The target was large ribosomal subunit protein bL21 from a Chloroflexota bacterium, possibly a single domain of it: MYAIIRSGGKQYRVREGDRINVDQIDLPAGSDVILDEVLIIEEDAQTKVGTPLVNGASVSATIEAHIRDKKVTYFHYKSKTRQKRMRGHRQHLTSLQINTITTG

The starting design was an 86-residue helical minibinder: SPREYELAMIRNIIRIARRSEDNPNVREVLRILRKMLAAREPSREGVEKMIRILKNEKDHKIAQIVARNLKKLLRAVEEMEAEERQ

Structure prediction before any mutation:
């Protein structure tokens, strides 16, 4: 069984027990969350597709850490303006432990 | 900021607790949380009261999750109060 959830405007495919990295959620590490934007549930040969969300479906998760580690890098060449832009982007991510998927 | 984190924690606890509004103790905790959020002033006394309301919900999964998160909120409120005394 898996669910497709939306968090921070992005979609993630999750199973119970997964650990995933999502766009930052502004809560302390150790917090529990309910992710209730469930777009699809796939369970054995059955698919529930939301319109837009699957009613009654949710995902329970725990925030394990906040991560600030991805950068976009350009190759260096003649432009000083490009050098300034090469250092500008970090992704702020939250590591979630997926506990329970409720199918509705 | 620490205040913004407290308010975000309250919003999250409300989202969790709404899953069990059929439980009268969870419903009372929701009422208190919504008042705190509207006033934008979490208080130690209010959080402690909510933890006491849920102390005997040992067999209620959502209530236990709510209580665990209320204890994290209590620590955040206590830290902010300690800083304000300086």
């Amino acid at each position: 069984m898996y669910a497709i959830i939306r968090s921070g405007g992005k979609q993630y495919r999750v199973r119970e027990g997964d650990r995933i990295n999502v766009d930052q959620i502004d809560l302390p590490a150790g917090s529990d969350v309910i992710l209730d934007e469930v777009l699809i549930i796939e369970e054995d040969a059955q698919t529930k597709v939301g319109t837009p969300l699957v009613n009654g479906a949710s995902v329970s998760a725990t925030i394990e850490a906040h991560i600030r580690d991805k950068k976009v890098t350009y190759f260096h060449y003649k432009s000083k303006t490009r050098q300034k832009r090469m250092r500008g982007h970090r992704q702020h991510l939250t590591s979630l432990q997926i506990n329970t998927i409720t199918t509705g | 900021s620490p205040r913004e984190y407290e308010l975000a924690m309250i919003r999250n606890i409300i989202r969790i607790a709404r899953r069990s509004e059929d439980n009268p103790n969870v419903r009372e905790v929701l009422r208190i949380l919504r008042k705190m959020l509207a006033a934008r002033e979490p208080s130690r006394e209010g959080v402690e009261k909510m933890i006491r309301i849920l102390k005997n919900e040992k067999d209620h999964k959502i209530a236990q999750i709510v209580a665990r998160n209320l204890k994290k909120l209590l620590r955040a409120v206590e830290e902010m109060e300690a800083e304000e005394r300086q």

The site on the target comprised strand residues Gly30 to Ile34, Ser58, Ser60, Thr62 and Thr100, together with loop residues Asp26, Leu27, Pro28 and Asp36. All structures and binding effects described here, however plausible, were computed rather than measured. Each candidate was made by mutating the best binder so far, called the parent, and was compared with it.

The first candidate changed isoleucine 65 to methionine in the binder's fourth helix. The starting design could not be placed reliably on the target, so Ile65 had no assignable contacts. The mutation was predicted to enhance affinity. Met65 lay against target Asp32, perhaps because its flexible, unbranched chain fitted where isoleucine could not. This candidate became the parent.

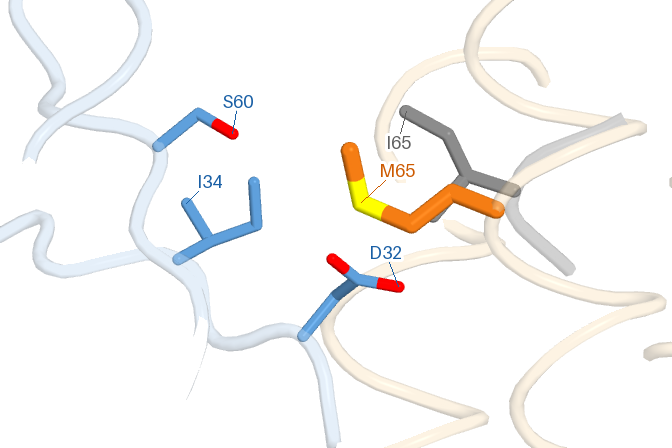
Isoleucine 65 to methionine near target Asp32, Ile34 and Ser60, with the old side chain gray, the new one orange and target residues blue. Dashes in these pictures mark polar contacts in a single prediction; the text goes by what most predictions agree on, which may be fewer bonds.

The next candidate combined alanine 8 to glutamine, isoleucine 16 to valine and arginine 19 to histidine in the first helix with arginine 68 to glutamine in the fourth. Ala8 had grazed target Asp26 and Leu27, Ile16 had rested on Asp32, and Arg19 and Arg68 had formed salt bridges to Asp36 and Asp32, respectively. With these mutations, binding was likely to be far poorer. No dependable pose emerged. Losing both salt bridges may have contributed, but no single mutation could be blamed.

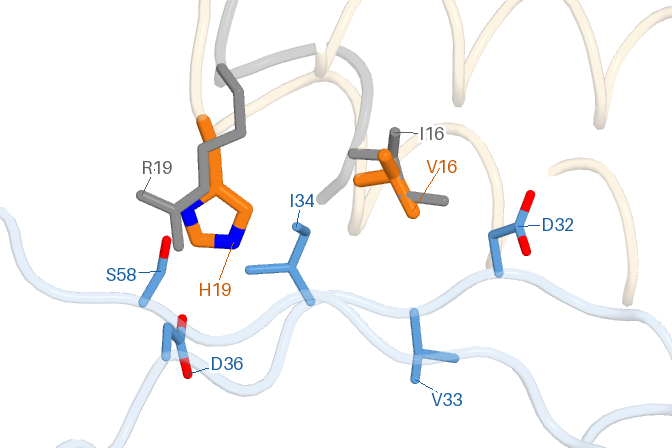
Arginine 19 to histidine and isoleucine 16 to valine, with target Asp32, Ile34 and Asp36.

Arginine 19 to lysine altered the partner of target Asp36 while keeping its charge. For predicted binding, this was inconsequential, and the parent stayed. Lys19 only brushed Ile34, Asp36 and Ser58, suggesting that the salt bridge had contributed little.

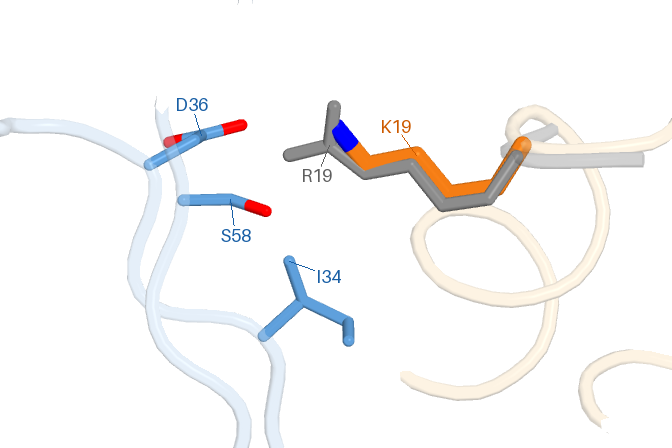
Arginine 19 to lysine, with target Ile34, Asp36 and Ser58.

Tyrosine 5 to lysine and methionine 9 to glutamine, in the first helix, were then joined by methionine 65 to tyrosine and asparagine 69 to leucine, in the fourth. Tyr5 had covered target Asp26, Leu27 and Pro28, and Met9 the latter two. Met65 had touched Asp32, while Asn69 had hydrogen-bonded to its backbone and side chain. When these mutations were introduced, the modelled complex was far weaker. Its geometry became uncertain, plausibly because nonpolar packing and hydrogen bonds were disturbed together.

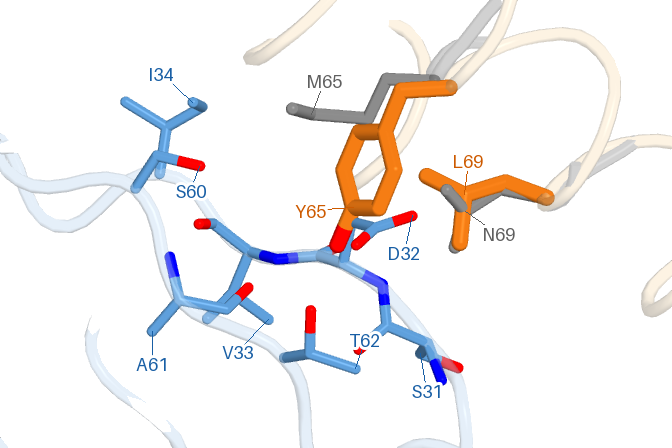
Methionine 65 to tyrosine and asparagine 69 to leucine, overlaid on the parent's pose near target Ser31 to Ile34.

Asparagine 69 to tyrosine, made alone, replaced the amide that hydrogen-bonded to target Asp32. Relative to the parent, predicted binding deteriorated sharply, and the binder had no settled position. A long aromatic side chain probably could not reproduce the close approach of asparagine to the strand.

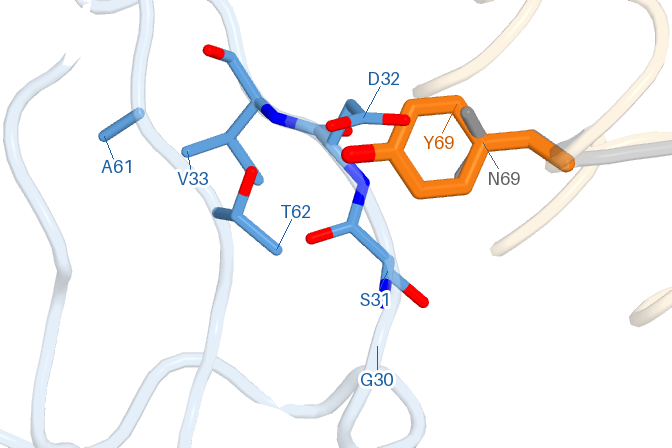
Asparagine 69 to tyrosine, overlaid on the parent's pose near target Gly30 to Val33.

Another candidate carried lysine 35 to methionine in the second helix, with methionine 65 to isoleucine, alanine 67 to arginine and glutamate 78 to lysine in the fourth. Of the old residues, only Met65 had consistently touched the target, at Asp32. In the calculations, the set appeared to compromise binding severely, leaving no reliable pose. Restoring the original isoleucine was a reasonable suspect, although the other mutations could also have mattered.

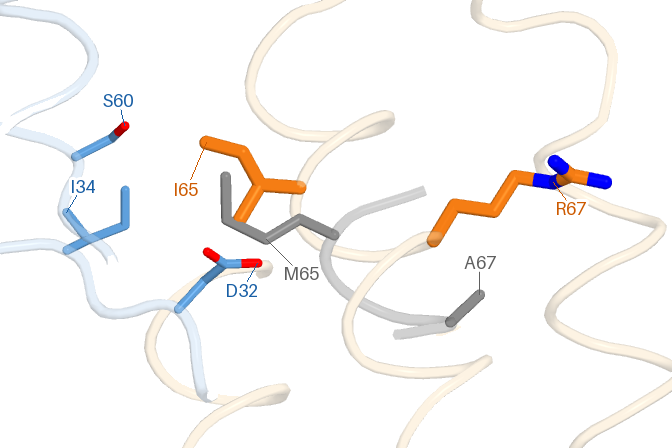
Methionine 65 to isoleucine and alanine 67 to arginine, with target Asp32, Ile34 and Ser60.

Alanine 8 to methionine lengthened a side chain that had only just reached target Asp26 and Leu27. The prediction was affinity-neutral, and the mutation was not kept. Met8 settled against Asp26, while binder Arg19 exchanged its salt bridge to Asp36 for contact with Ile34 and a hydrogen bond to Ser58. The added contacts evidently brought no net gain.

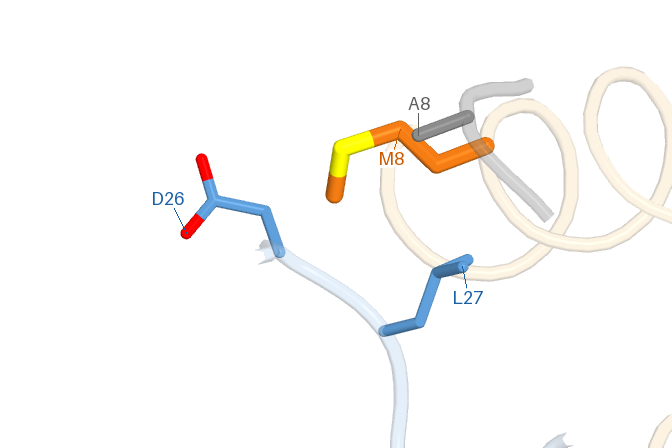
Alanine 8 to methionine, with target Asp26 and Leu27.

Isoleucine 16 to arginine placed a positive charge where the binder had rested on target Asp32. With this mutation, binding was likely to be much poorer. No trustworthy pose was found. Although arginine can pair with aspartate, this position may have offered too little room for so long a side chain.

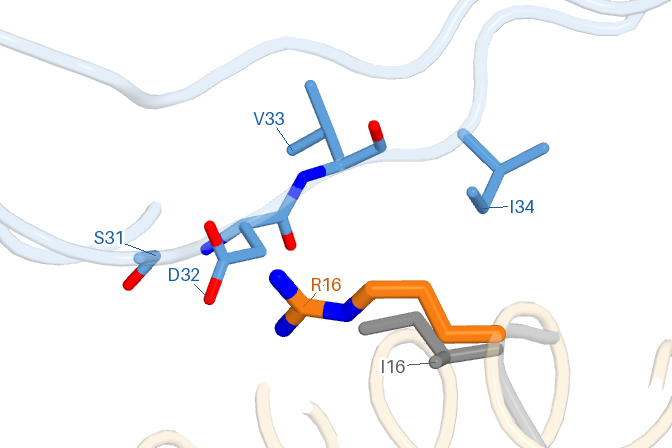
Isoleucine 16 to arginine, overlaid on the parent's pose near target Ser31 to Ile34.

Alanine 8 to phenylalanine revisited the light contact with target Asp26 and Leu27. For predicted binding, the mutation was harmful, and the binder's placement became doubtful. Since methionine had been tolerated, the difficulty was probably the broad, rigid ring rather than added size alone.

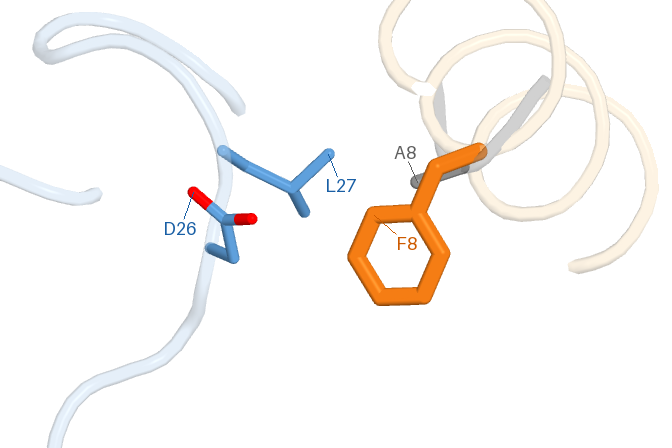
Alanine 8 to phenylalanine, with target Asp26 and Leu27.

Asparagine 69 to arginine offered a charged hydrogen-bond donor in place of the amide bound to target Asp32. When it was introduced, the computed complex was much weaker and had no well-defined arrangement. As with tyrosine, the ability to donate hydrogen bonds seemed insufficient without the right length and shape.

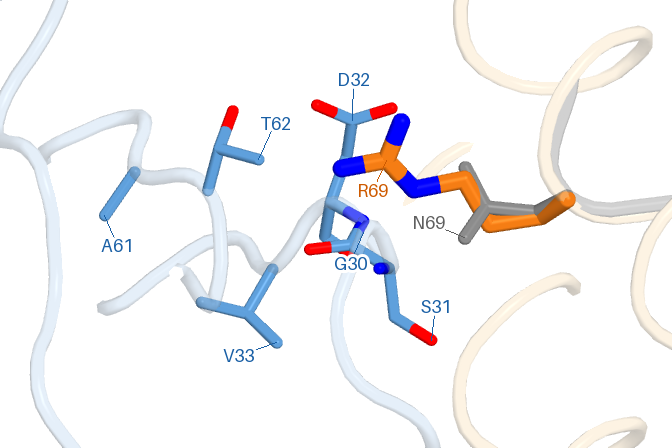
Asparagine 69 to arginine, overlaid on the parent's pose near target Gly30 to Val33.

Lysine 72 to leucine changed a fourth-helix residue that had lain across target Gly30 and Ser31. Relative to the parent, predicted binding improved greatly. Leu72 touched the same two residues, so the gain did not come from new partners. Glycine leaves its backbone accessible, and leucine could presumably cover that surface without the cost of partly burying a charge. This candidate became the parent.

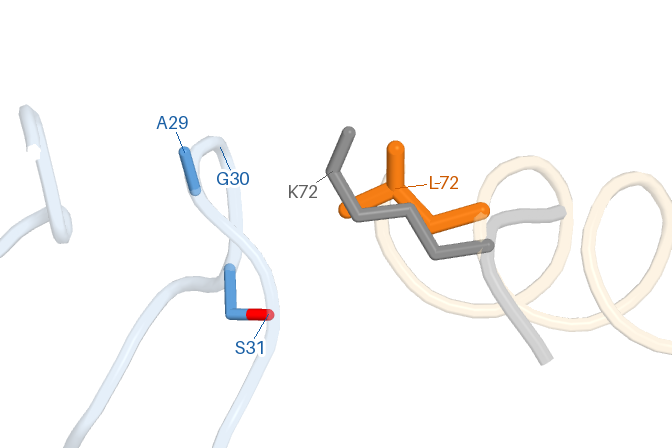
Lysine 72 to leucine, with target Ala29, Gly30 and Ser31.

Arginine 19 to histidine was next made alone, in a parent whose Arg19 leaned on target Ile34. In the calculations it appeared neutral, and it was not adopted. His19 kept that contact and binder Ile16 also reached Ile34, but binder Arg15 lost its hydrogen bond to the Ile34 backbone and its salt bridge to Asp36. These gains and losses may have cancelled.

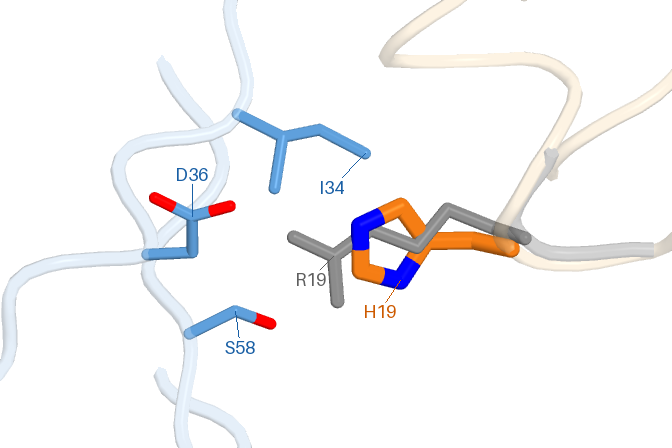
Arginine 19 to histidine, with target Ile34, Asp36 and Ser58.

Arginine 15 to histidine and arginine 19 to histidine, a turn apart on the first helix, were combined with methionine 36 to glutamine in the second helix and glutamate 41 to aspartate in a loop. Arg15 had bonded to the backbone of target Ile34 and paired with Asp36, Arg19 had touched Ile34, and the other two had made no lasting contact. The combination was predicted to enhance affinity.

Both histidines packed against Ile34 and hydrogen-bonded to Asp36, and His15 preserved the backbone bond. Binder Ile16 and Met65 also gained contact with Ile34, while Gln36 and Asp41 stayed clear of the target. The compact rings may have allowed a closer fit, but His19 alone had been neutral and the other mutations were never isolated. All four passed into the new parent.

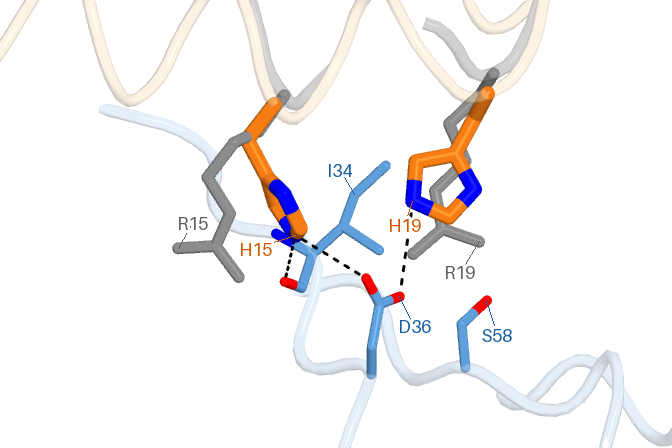
Arginine 15 to histidine and arginine 19 to histidine, with target Ile34, Asp36 and Ser58.

Asparagine 12 to methionine altered a first-helix residue that had touched target Leu27 and hydrogen-bonded to the Asp32 backbone. With this mutation, binding was likely to be far poorer, and no convincing pose remained. Methionine could not supply that hydrogen bond, and it may have left a backbone group buried without a partner.

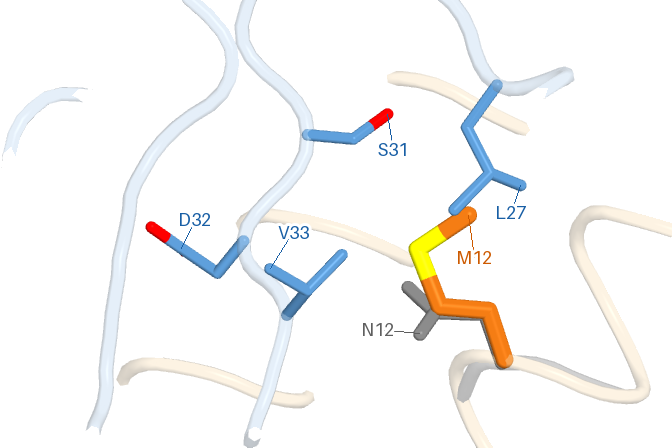
Asparagine 12 to methionine, overlaid on the parent's pose near target Leu27 and Ser31 to Val33.

Asparagine 69 to valine put a small nonpolar residue where the amide had both packed against and hydrogen-bonded to target Asp32. For predicted binding, this was very harmful, and the pose was again unresolved. Taken with tyrosine and arginine, the result suggested that the position needed both compactness and polarity.

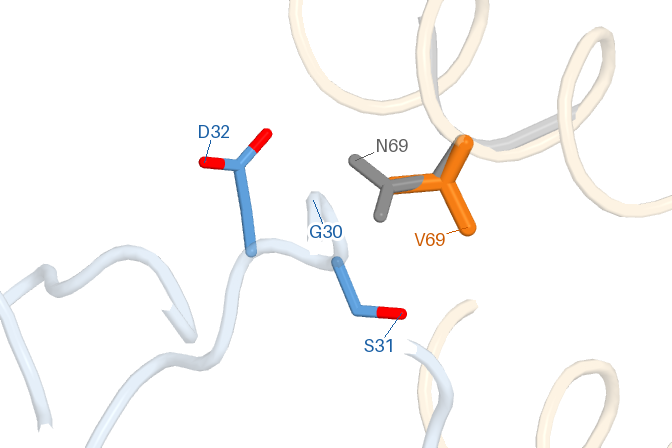
Asparagine 69 to valine, overlaid on the parent's pose near target Gly30, Ser31 and Asp32.

Lysine 61 to arginine changed a fourth-helix residue that had hydrogen-bonded to target Thr100. When it was introduced, the modelled complex was about as tight as before, so the parent stood. Arg61 merely skimmed Ser60, Thr100 and Thr102, implying that the hydrogen bond had been of minor importance.

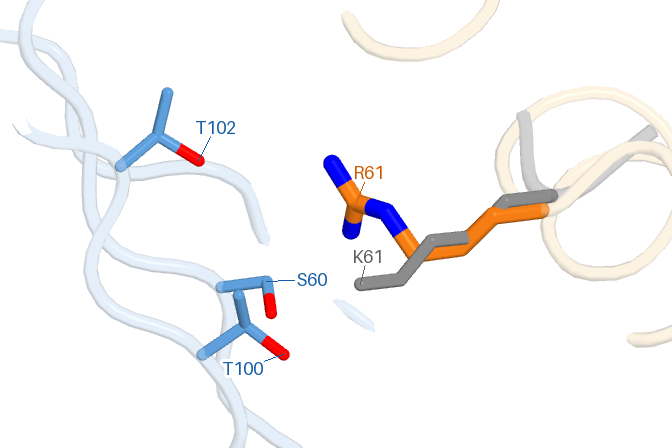
Lysine 61 to arginine, with target Ser60, Thr100 and Thr102.

The best design therefore carried His15, His19, Gln36, Asp41, Met65 and Leu72. It had a confidently modelled interface and was predicted to bind far better than the starting design.

Its sequence was: SPREYELAMIRNIIHIARHSEDNPNVREVLRILRKQLAARDPSREGVEKMIRILKNEKDHKIAQMVARNLKLLLRAVEEMEAEERQ

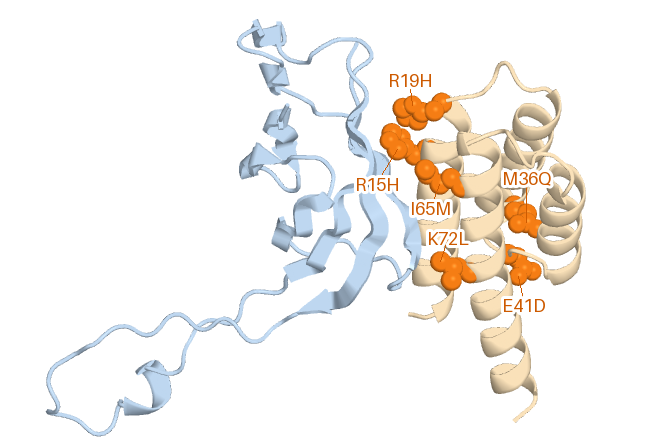
The whole final complex, with the target pale blue, the binder pale orange and side chains that differ from the start as orange spheres.

The predictions favored a binder whose first and fourth helices met the target strand from Gly30 to Ile34. At its center, the short amides of Asn12 and Asn69 hydrogen-bonded to the backbone of target Asp32. Around them, the models preferred nonpolar packing from Ile16 and Met65 on Asp32 and Ile34, and especially from leucine rather than lysine at position 72 over Gly30 and Ser31. Binder Tyr5 and Met9 covered the Leu27 and Pro28 loop, Arg68 paired with Asp32, and His15 and His19 engaged Ile34 and Asp36, although the individual value of these contacts was not established.

Binder positions 19 and 61 tolerated the similar residues tried singly, and position 8 accepted alanine or methionine. The predictions argued against phenylalanine at 8, arginine at 16, a return to isoleucine at 65, and every tested replacement of Asn12 or Asn69. On this acidic surface, they favored close-fitting hydrogen bonds and nonpolar cover over added positive charge.